Client: A tryptophan sits among phenylalanines at this site on a dihydrofolate reductase (DHFR) domain-containing protein from unclassified Pelagibacteraceae. What suits a minibinder there?

The target is: MKYTLAFACSQDGFIAKHSKDNPFEWTSKEDQNHLQILISENEWQVMGRTTHELNPNHNRKRIVFSRQSKEIELIKKDIPDQFYFNPDLHQWSDFEKICSGNVLILGGTSVHDFFIYAELVDTIHITIEPHTFNGGVRAFSYINFKDYKPYFLSRNYSYEEKTLNDNGSILISFNKNS

The starting binder is: MSEAARAILDLMDRPGLTAEDMEDYLDELIEIGAPYPELHAGVARVRDRFPVGEARRVTSRFYARLDARR

This is the structural model for those sequences.
């Protein structure tokens, strides 16, 4: 089982302009294509309730973090393999009983934090788009975005960077060393 | 793994410890100068033992203290 975290953000580290902003509207085509590749490579998606509700998709296997649910239960009775998961009630062993393959961690900020501080993330993909938002939804609650590179390098990740397009979009990848 | 780190990690494996007990043991790993692989082993013990939210709160405080010393 492997965990991949992926998000796009502004140059100043915001993953959304506000809580109801849909990143599809400002992310580059190259980022969106990369996301589709990641979706094809990972059997399961994990996200927060807001992220799920902004882009529902009945054909995906999803675990949706929500404090409103008491049980690990189907989000909708007739849609298989989409479950609520309450992080205040259940352990990581309960999460792993649901997932039988690779997991793509999508968002938002709180979900990023859960997986990063659990030290479960094998690969991190950050698309930095050539925009400055000067506010919005942060990529991380506790990591200062300007310090993201030394933060992950000190935790046994290796670093890689790739230009995505002529407009200044950059893909940054961290891979956990064995 | 140092003998000191192994001793701390073995104590963390005992039953009946609170999240506060576990956090204190993580701080002992800092005090002995444990390198990242030993710190990771301590974090994994907290992660695997408590609900996801409680474990996250303990480890986020721990990493904040560790990062402040560097």
């Amino acid at each position: 089982m492997k965990y991949t975290l992926a998000f796009a953000c502004s140059q100043d580290g915001f993953i959304a302009k506000h809580s109801k902003d849909n990143p599809f509207e400002w992310t580059s085509k190259e980022d969106q294509n990369h996301l589709q590749i990641l979706i094809s490579e990972n059997e399961w998606q994990v996200m927060g309730r807001t992220t799920h509700e902004l882009n529902p998709n009945h054909n995906r296997k999803r675990i949706v973090f929500s404090r409103q649910s008491k049980e690990i239960e189907l989000i909708k009775k007739d849609i298989p393999d989409q479950f609520y998961f309450n992080p205040d009630l259940h352990q990581w062993s309960d999460f792993e009983k649901i997932c039988s393959g690779n997991v793509l961690i999508l968002g938002g900020t709180s979900v990023h934090d859960f997986f990063i501080y659990a030290e479960l993330v094998d690969t991190i993909h950050i698309t930095i788009e050539p925009h400055t938002f000067n506010g919005g939804v942060r990529a991380f609650s506790y990591i200062n975005f300007k310090d993201y590179k030394p933060y992950f390098l000190s935790r046994n990740y290796s670093y890689e960077e790739k230009t995505l397009n002529d407009n200044g979009s950059i893909l940054i990848s961290f891979n956990k060393n064995s | 793994m140092s003998e000191a780190a192994r001793a701390i990690l073995d104590l963390m494996d005992r039953p009946g410890l609170t999240a506060e007990d576990m956090e204190d043991y993580l701080d002992e790993l800092i005090e002995i100068g444990a390198p990242y692989p030993e710190l990771h082993a301590g974090v994994a013990r907290v992660r695997d033992r408590f609900p996801v939210g409680e474990a996250r709160r303990v480890t986020s405080r721990f990493y904040a203290r560790l990062d402040a010393r560097r």

Consultant: The structures and binding effects here are all computed, not measured. Binder helices 3 and 4 meet that tryptophan, the target's Trp92, and the surface around its Tyr117 and Glu119. Changed residues are always the binder's, and the partners they touch are the target's.

Client: The first trial puts leucine in place of Arg47, which lies in helix 3 against Trp92, Ala118 and Leu120 and hydrogen-bonds to Ala118's backbone.

Consultant: Predicted binding is reduced, so the starting design remains the current lead. No reliable pose emerges, but leucine probably lacks the reach, and its side chain cannot make that bond.

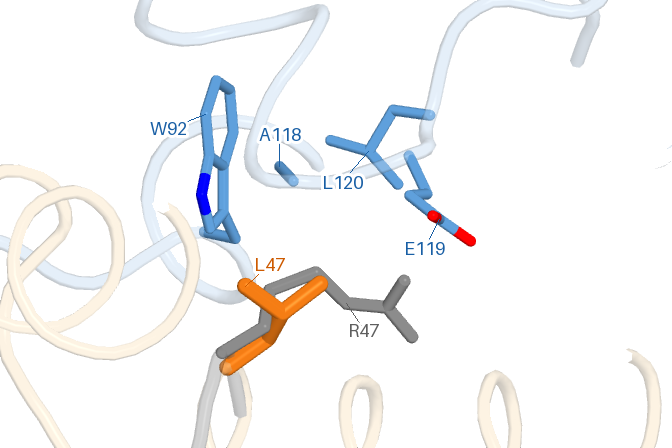
Leucine (orange) in place of Arg47 (gray), with target Trp92, Ala118 and Leu120 in blue. Only one of the repeated predictions is pictured each time, with dashes for its possible hydrogen bonds; only those that persist from model to model count as bonds in the text.

Client: What about isoleucine in place of Val52 and arginine in place of Ala64, in helix 4? Val52 nestles among Phe85, Pro87, Gln91, Trp92 and Phe114; Ala64 has no steady partner.

Consultant: This ranks higher and becomes the current lead. Ile52 keeps valine's backbone bonds to Pro87 and His90 and adds packing against His90, while Arg64 reaches Tyr142. Either addition could be responsible.

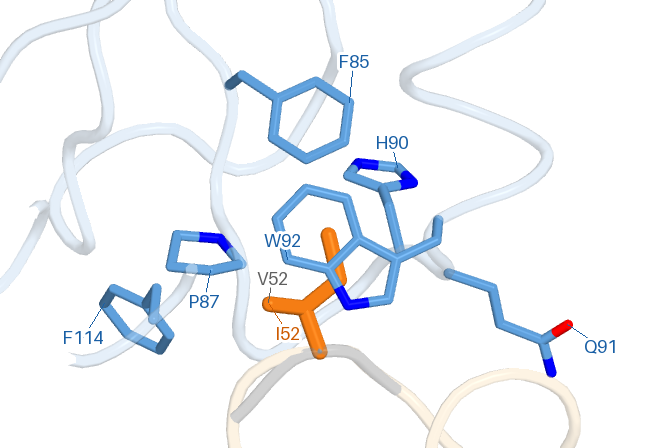
Isoleucine in place of Val52, with target Phe85, His90, Trp92 and Phe114.

Client: And aspartate in place of both Arg47, beside Trp92, and Arg57, which forms a salt bridge with Asp88?

Consultant: The modelled interaction gets much weaker, with no dependable pose. Aspartate may be too short and polar at 47 and repelled by Asp88 at 57.

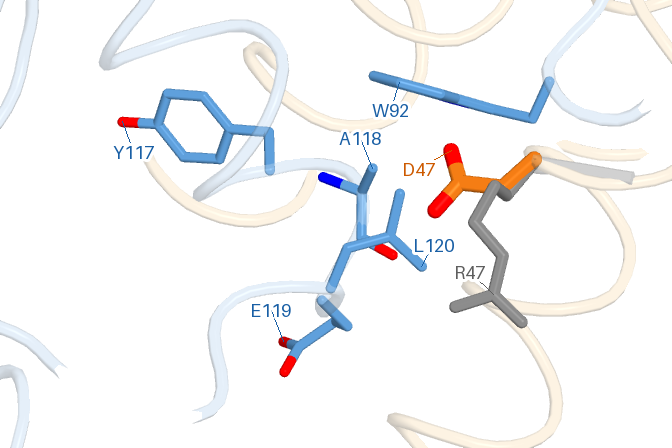
Aspartate in place of Arg47, overlaid on the earlier design's pose, with target Trp92 and Ala118.

Client: Suppose we take tyrosine in place of Arg47 and methionine in place of Ile52, both neighbours of Trp92.

Consultant: That ranks far lower and cannot be placed with confidence. The changes are inseparable here, though every variant lacking Arg47 shares this problem, suggesting that arginine helps seat the binder.

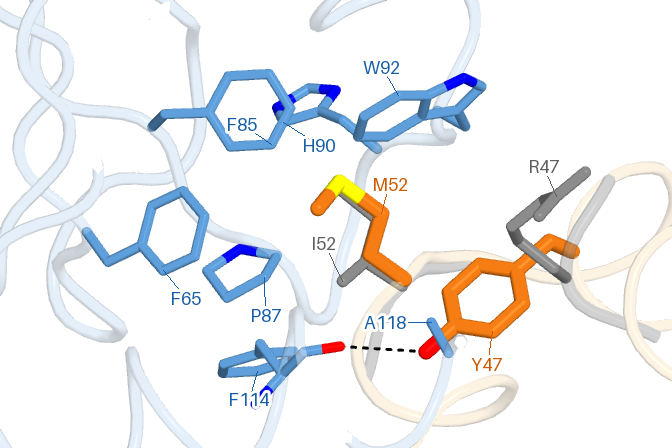
Tyrosine in place of Arg47 and methionine in place of Ile52, with target Phe85, Trp92 and Ala118.

Client: How about valine in place of Phe50, a loop residue that only grazes Gln91?

Consultant: It is expected to hurt. Valine grazes Gln91 too, while binder Arg57 loses its salt bridge. The local contacts don't explain this; perhaps phenylalanine supports the loop's shape.

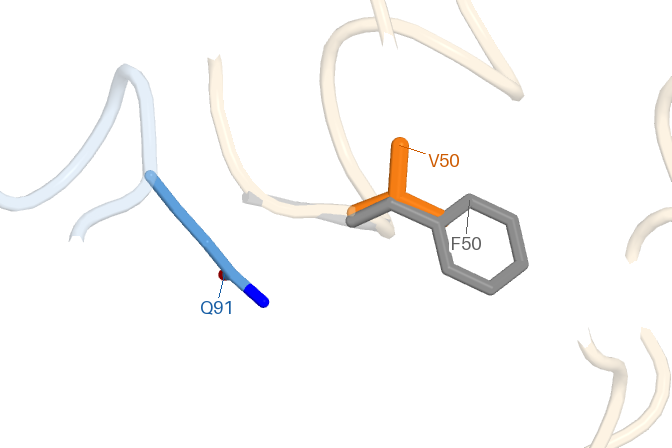
Valine in place of Phe50, with target Gln91.

Client: What of aspartate in place of Ser60, which rests on Tyr117 and Tyr142 from helix 4?

Consultant: Predicted binding is reduced, although Asp60 keeps both contacts and hydrogen-bonds to Tyr142, and binder Arg56 gains a bond to Ser110. Shielding a charge from water beside aromatic rings may cost more than those bonds repay.

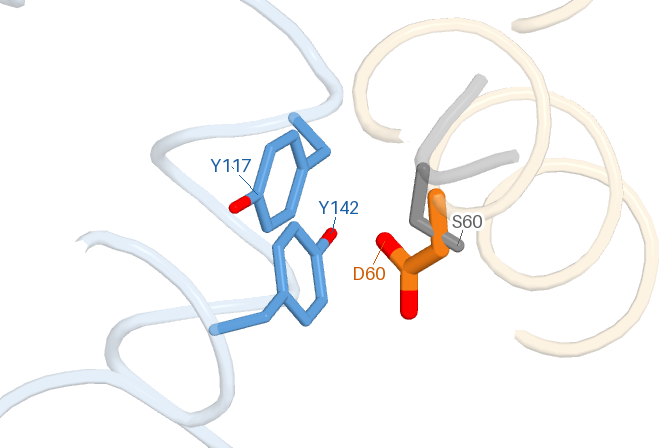
Aspartate in place of Ser60, with target Tyr117 and Tyr142.

Client: Next is asparagine in place of Ile52, in the Trp92 pocket, with tryptophan in place of Asp67, which pairs with Arg155.

Consultant: It ranks far lower, and its pose is uncertain. A polar amide in a greasy pocket and a lost salt bridge are both plausible causes.

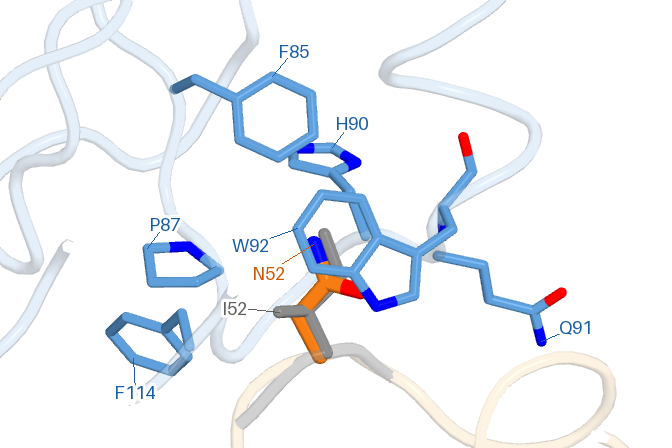
Asparagine in place of Ile52, overlaid on the earlier design's pose, with target Phe85, Trp92 and Phe114.

Client: And serine in place of Pro35, a loop residue without steady contacts, plus valine in place of Ile52 in that pocket?

Consultant: The modelled interaction gets weaker. Ser35 finds no partner, Val52 gives up packing against His90, and binder Tyr36 loses its bond to Lys176. Neither change can be singled out.

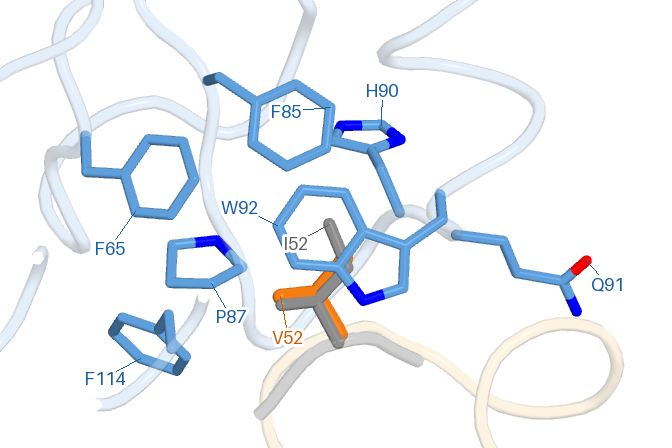
Valine in place of Ile52, with target Phe85, His90 and Trp92.

Client: What happens with isoleucine in place of Thr59, which hydrogen-bonds from helix 4 to Tyr117's backbone?

Consultant: Predicted binding is essentially unchanged, so threonine stays. Ile59 leans on Tyr117 and binder Arg56 bonds to Ser110, possibly offsetting the missing bond and lost contacts with Lys176, His90 and Asp88.

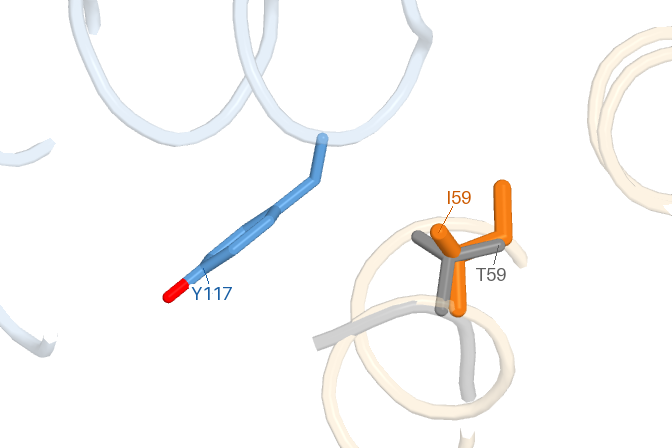
Isoleucine in place of Thr59, with target Tyr117.

Client: Consider tyrosine in place of Arg56. In the current lead, this helix 4 arginine touches Phe114 and pairs with Asp113, near the target's Arg67.

Consultant: The modelled interaction gets much stronger, making this the current lead. Tyr56 hydrogen-bonds to Asp113 and packs against it, Phe114 and Tyr117. Aromatic packing and relief from charge repulsion probably outweigh the contacts lost elsewhere, with His90 and Asp88.

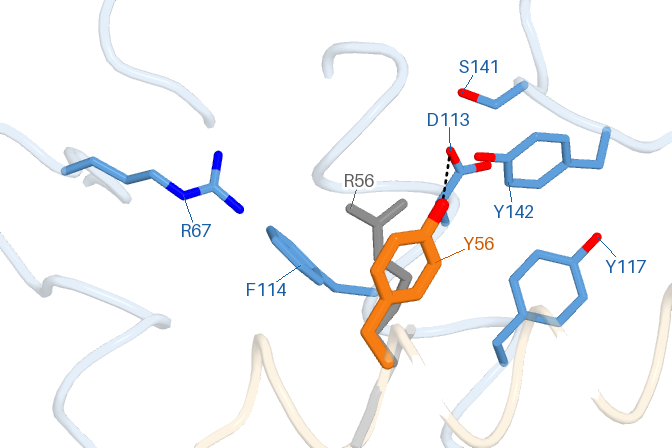
Tyrosine in place of Arg56, with target Arg67, Asp113, Phe114 and Tyr117.

Client: What about phenylalanine in place of Met22, in helix 2 with no steady partner, and glutamate in place of Ser60, against Tyr117 and Tyr142?

Consultant: Predicted binding is sharply reduced. Phe22 has no partner either, and Glu60 touches both tyrosines. Binder Tyr56 and Thr59 lose their hydrogen bonds, though links to Glu119 and Asp88 return. Glutamate may unsettle this patch, but Phe22 could also disturb the fold.

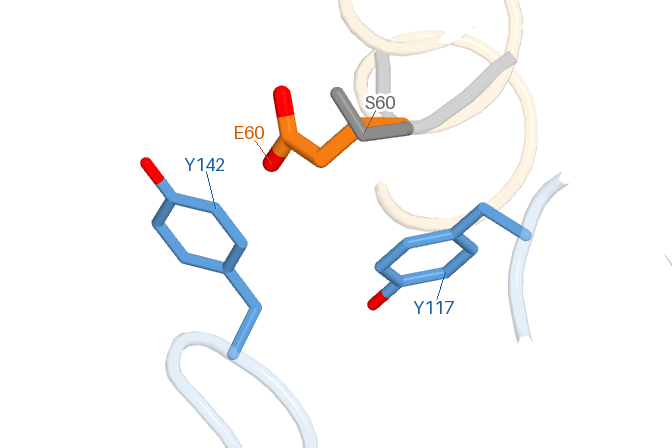
Glutamate in place of Ser60, with target Tyr117 and Tyr142.

Client: And glutamate in place of Tyr56, which contacts Asp113, Phe114 and Tyr117?

Consultant: That ranks far lower. Glu56 packs only against Phe114 and brings negative charge near Asp113, so repulsion and lost packing are likely reasons. Binder Arg57 regains Asp88 but approaches the target's like-charged Arg67.

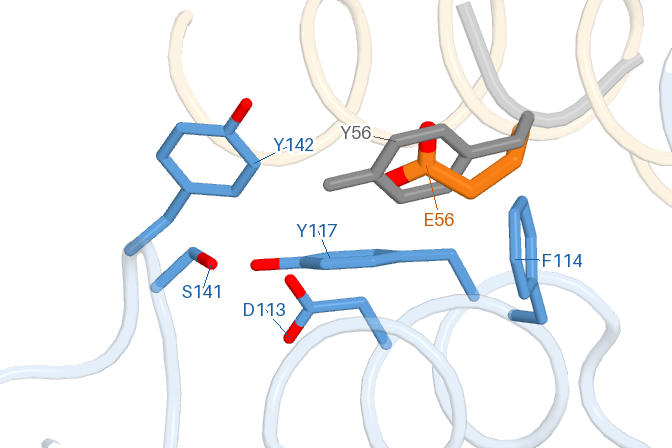
Glutamate in place of Tyr56, with target Asp113, Phe114 and Tyr117.

Client: Take aspartate in place of Tyr36, with glutamate in place of Ser60 beside the target's tyrosines. From helix 3, Tyr36 bonds to Glu119 and Lys176 and touches Arg155 and Asn156.

Consultant: The pair is expected to hurt. Asp36 makes no lasting contact; Glu60 keeps both tyrosines, but binder Arg64 leaves Tyr142. Either loss could matter, despite gains at Glu119 and Leu89.

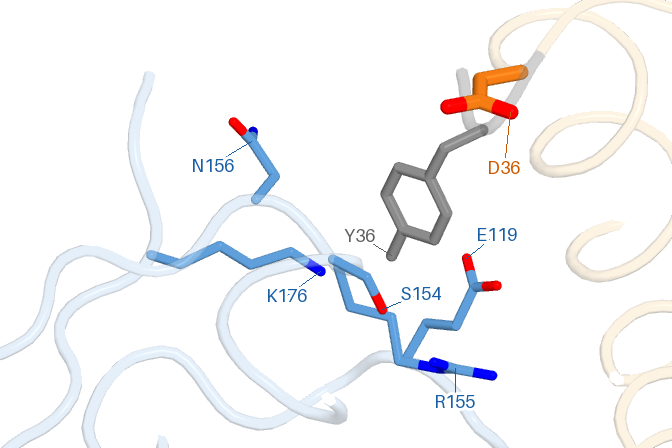
Aspartate in place of Tyr36, with target Glu119, Arg155 and Lys176.

Client: How does histidine in place of Tyr63 fare? That helix 4 tyrosine lies against Tyr117, Glu119 and Arg155, bonding to Glu119.

Consultant: Predicted binding is improved, and this becomes the current lead. His63 keeps those contacts and adds hydrogen bonds to Tyr151, Arg155 and Tyr117's backbone. Binder His40 also bonds to Glu119, and binder Asp67 meets Tyr151. A smaller ring that both donates and accepts hydrogen bonds seems to suit this polar patch.

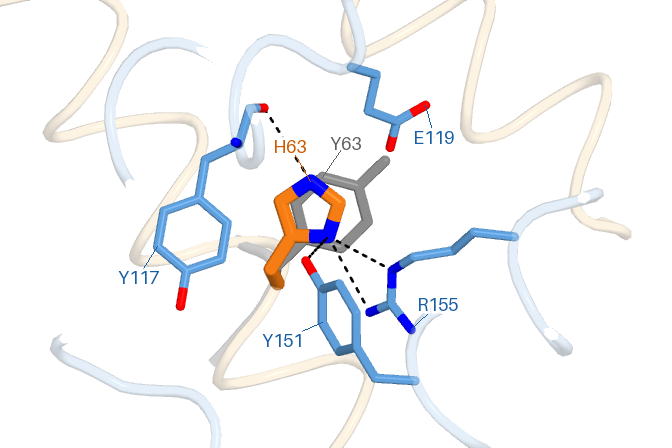
Histidine in place of Tyr63, with target Tyr117, Glu119, Tyr151 and Arg155.

Client: What of phenylalanine in place of Tyr36, now bonded only to Glu119, and serine in place of Pro51, which skims the target's loop from Pro87 to Gln91?

Consultant: It ranks about level, so neither is kept. Phe36 retains the packing without the bond, Ser51 bonds to Asp88's backbone, and binder His63 loses its bond to Tyr117. The ring at 36 may matter more than its hydroxyl, unless serine compensates.

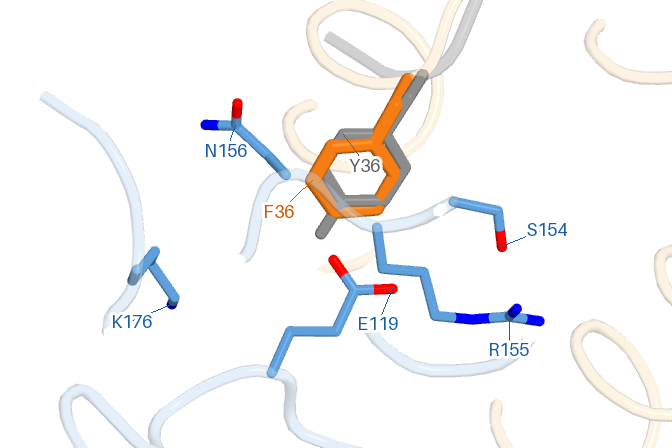
Phenylalanine in place of Tyr36, with target Glu119, Arg155 and Asn156.

Client: And valine in place of Ile52 alone, in the Trp92 pocket?

Consultant: Predicted binding is about the same, and isoleucine stays. Valine makes the same contacts, so either appears to fit. The changes at binder positions 64 and 35 may therefore have mattered earlier, although the surrounding design differed.

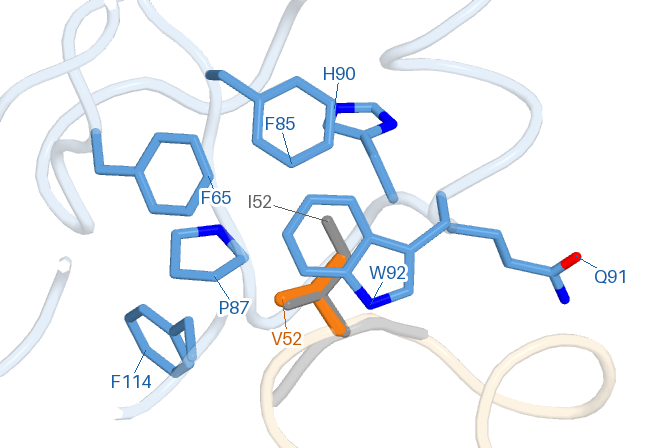
Valine in place of Ile52, with target Pro87, Trp92 and Phe114.

Client: In helix 3, what about isoleucine in place of Val43, against Ala118 and Glu119, and valine in place of Asp48, which brushes Gln91?

Consultant: The modelled interaction holds roughly steady, and neither is carried forward. Both keep their partners, while binder His40 loses packing and His63 a bond at Glu119. These positions seem tolerant.

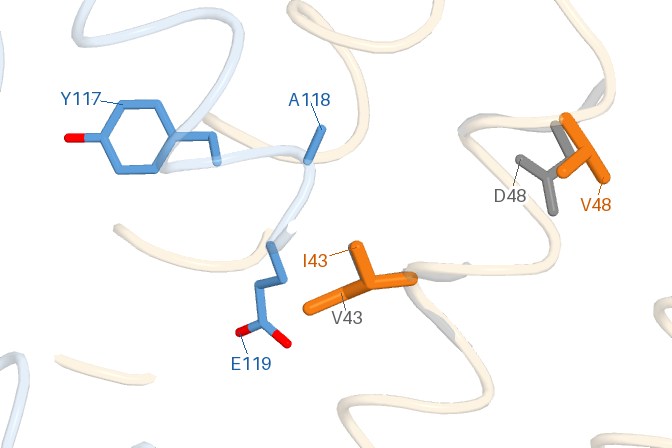
Isoleucine in place of Val43 and valine in place of Asp48, with target Ala118 and Glu119.

Client: Which design ranks highest overall?

Consultant: The one carrying Ile52, Tyr56, His63 and Arg64, which ranks far above the start and has a confidently predicted interface: MSEAARAILDLMDRPGLTAEDMEDYLDELIEIGAPYPELHAGVARVRDRFPIGEAYRVTSRFHRRLDARR

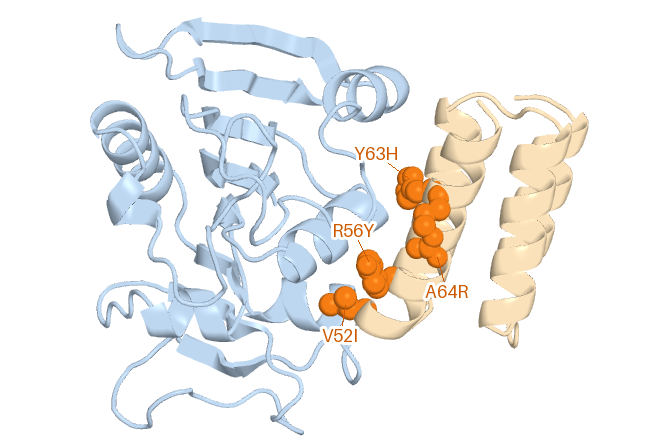
The final complex, with the target pale blue, the binder pale orange and side chains that differ from the start as orange spheres.

Client: So what does this target want?

Consultant: The predictions favor isoleucine or valine at binder position 52 for the Trp92 pocket, with arginine at 47 reaching Ala118's backbone. The clearest gains come from tyrosine at 56, against Asp113, Phe114 and Tyr117, and histidine at 63, among Glu119, Tyr151 and Arg155. They also favor keeping the binder's Phe50 and Ser60 and, less certainly, an aromatic ring at 36, Arg64 and Asp67. They argue against acids at 56 and 60, replacing Arg47, and probably a polar side chain at 52.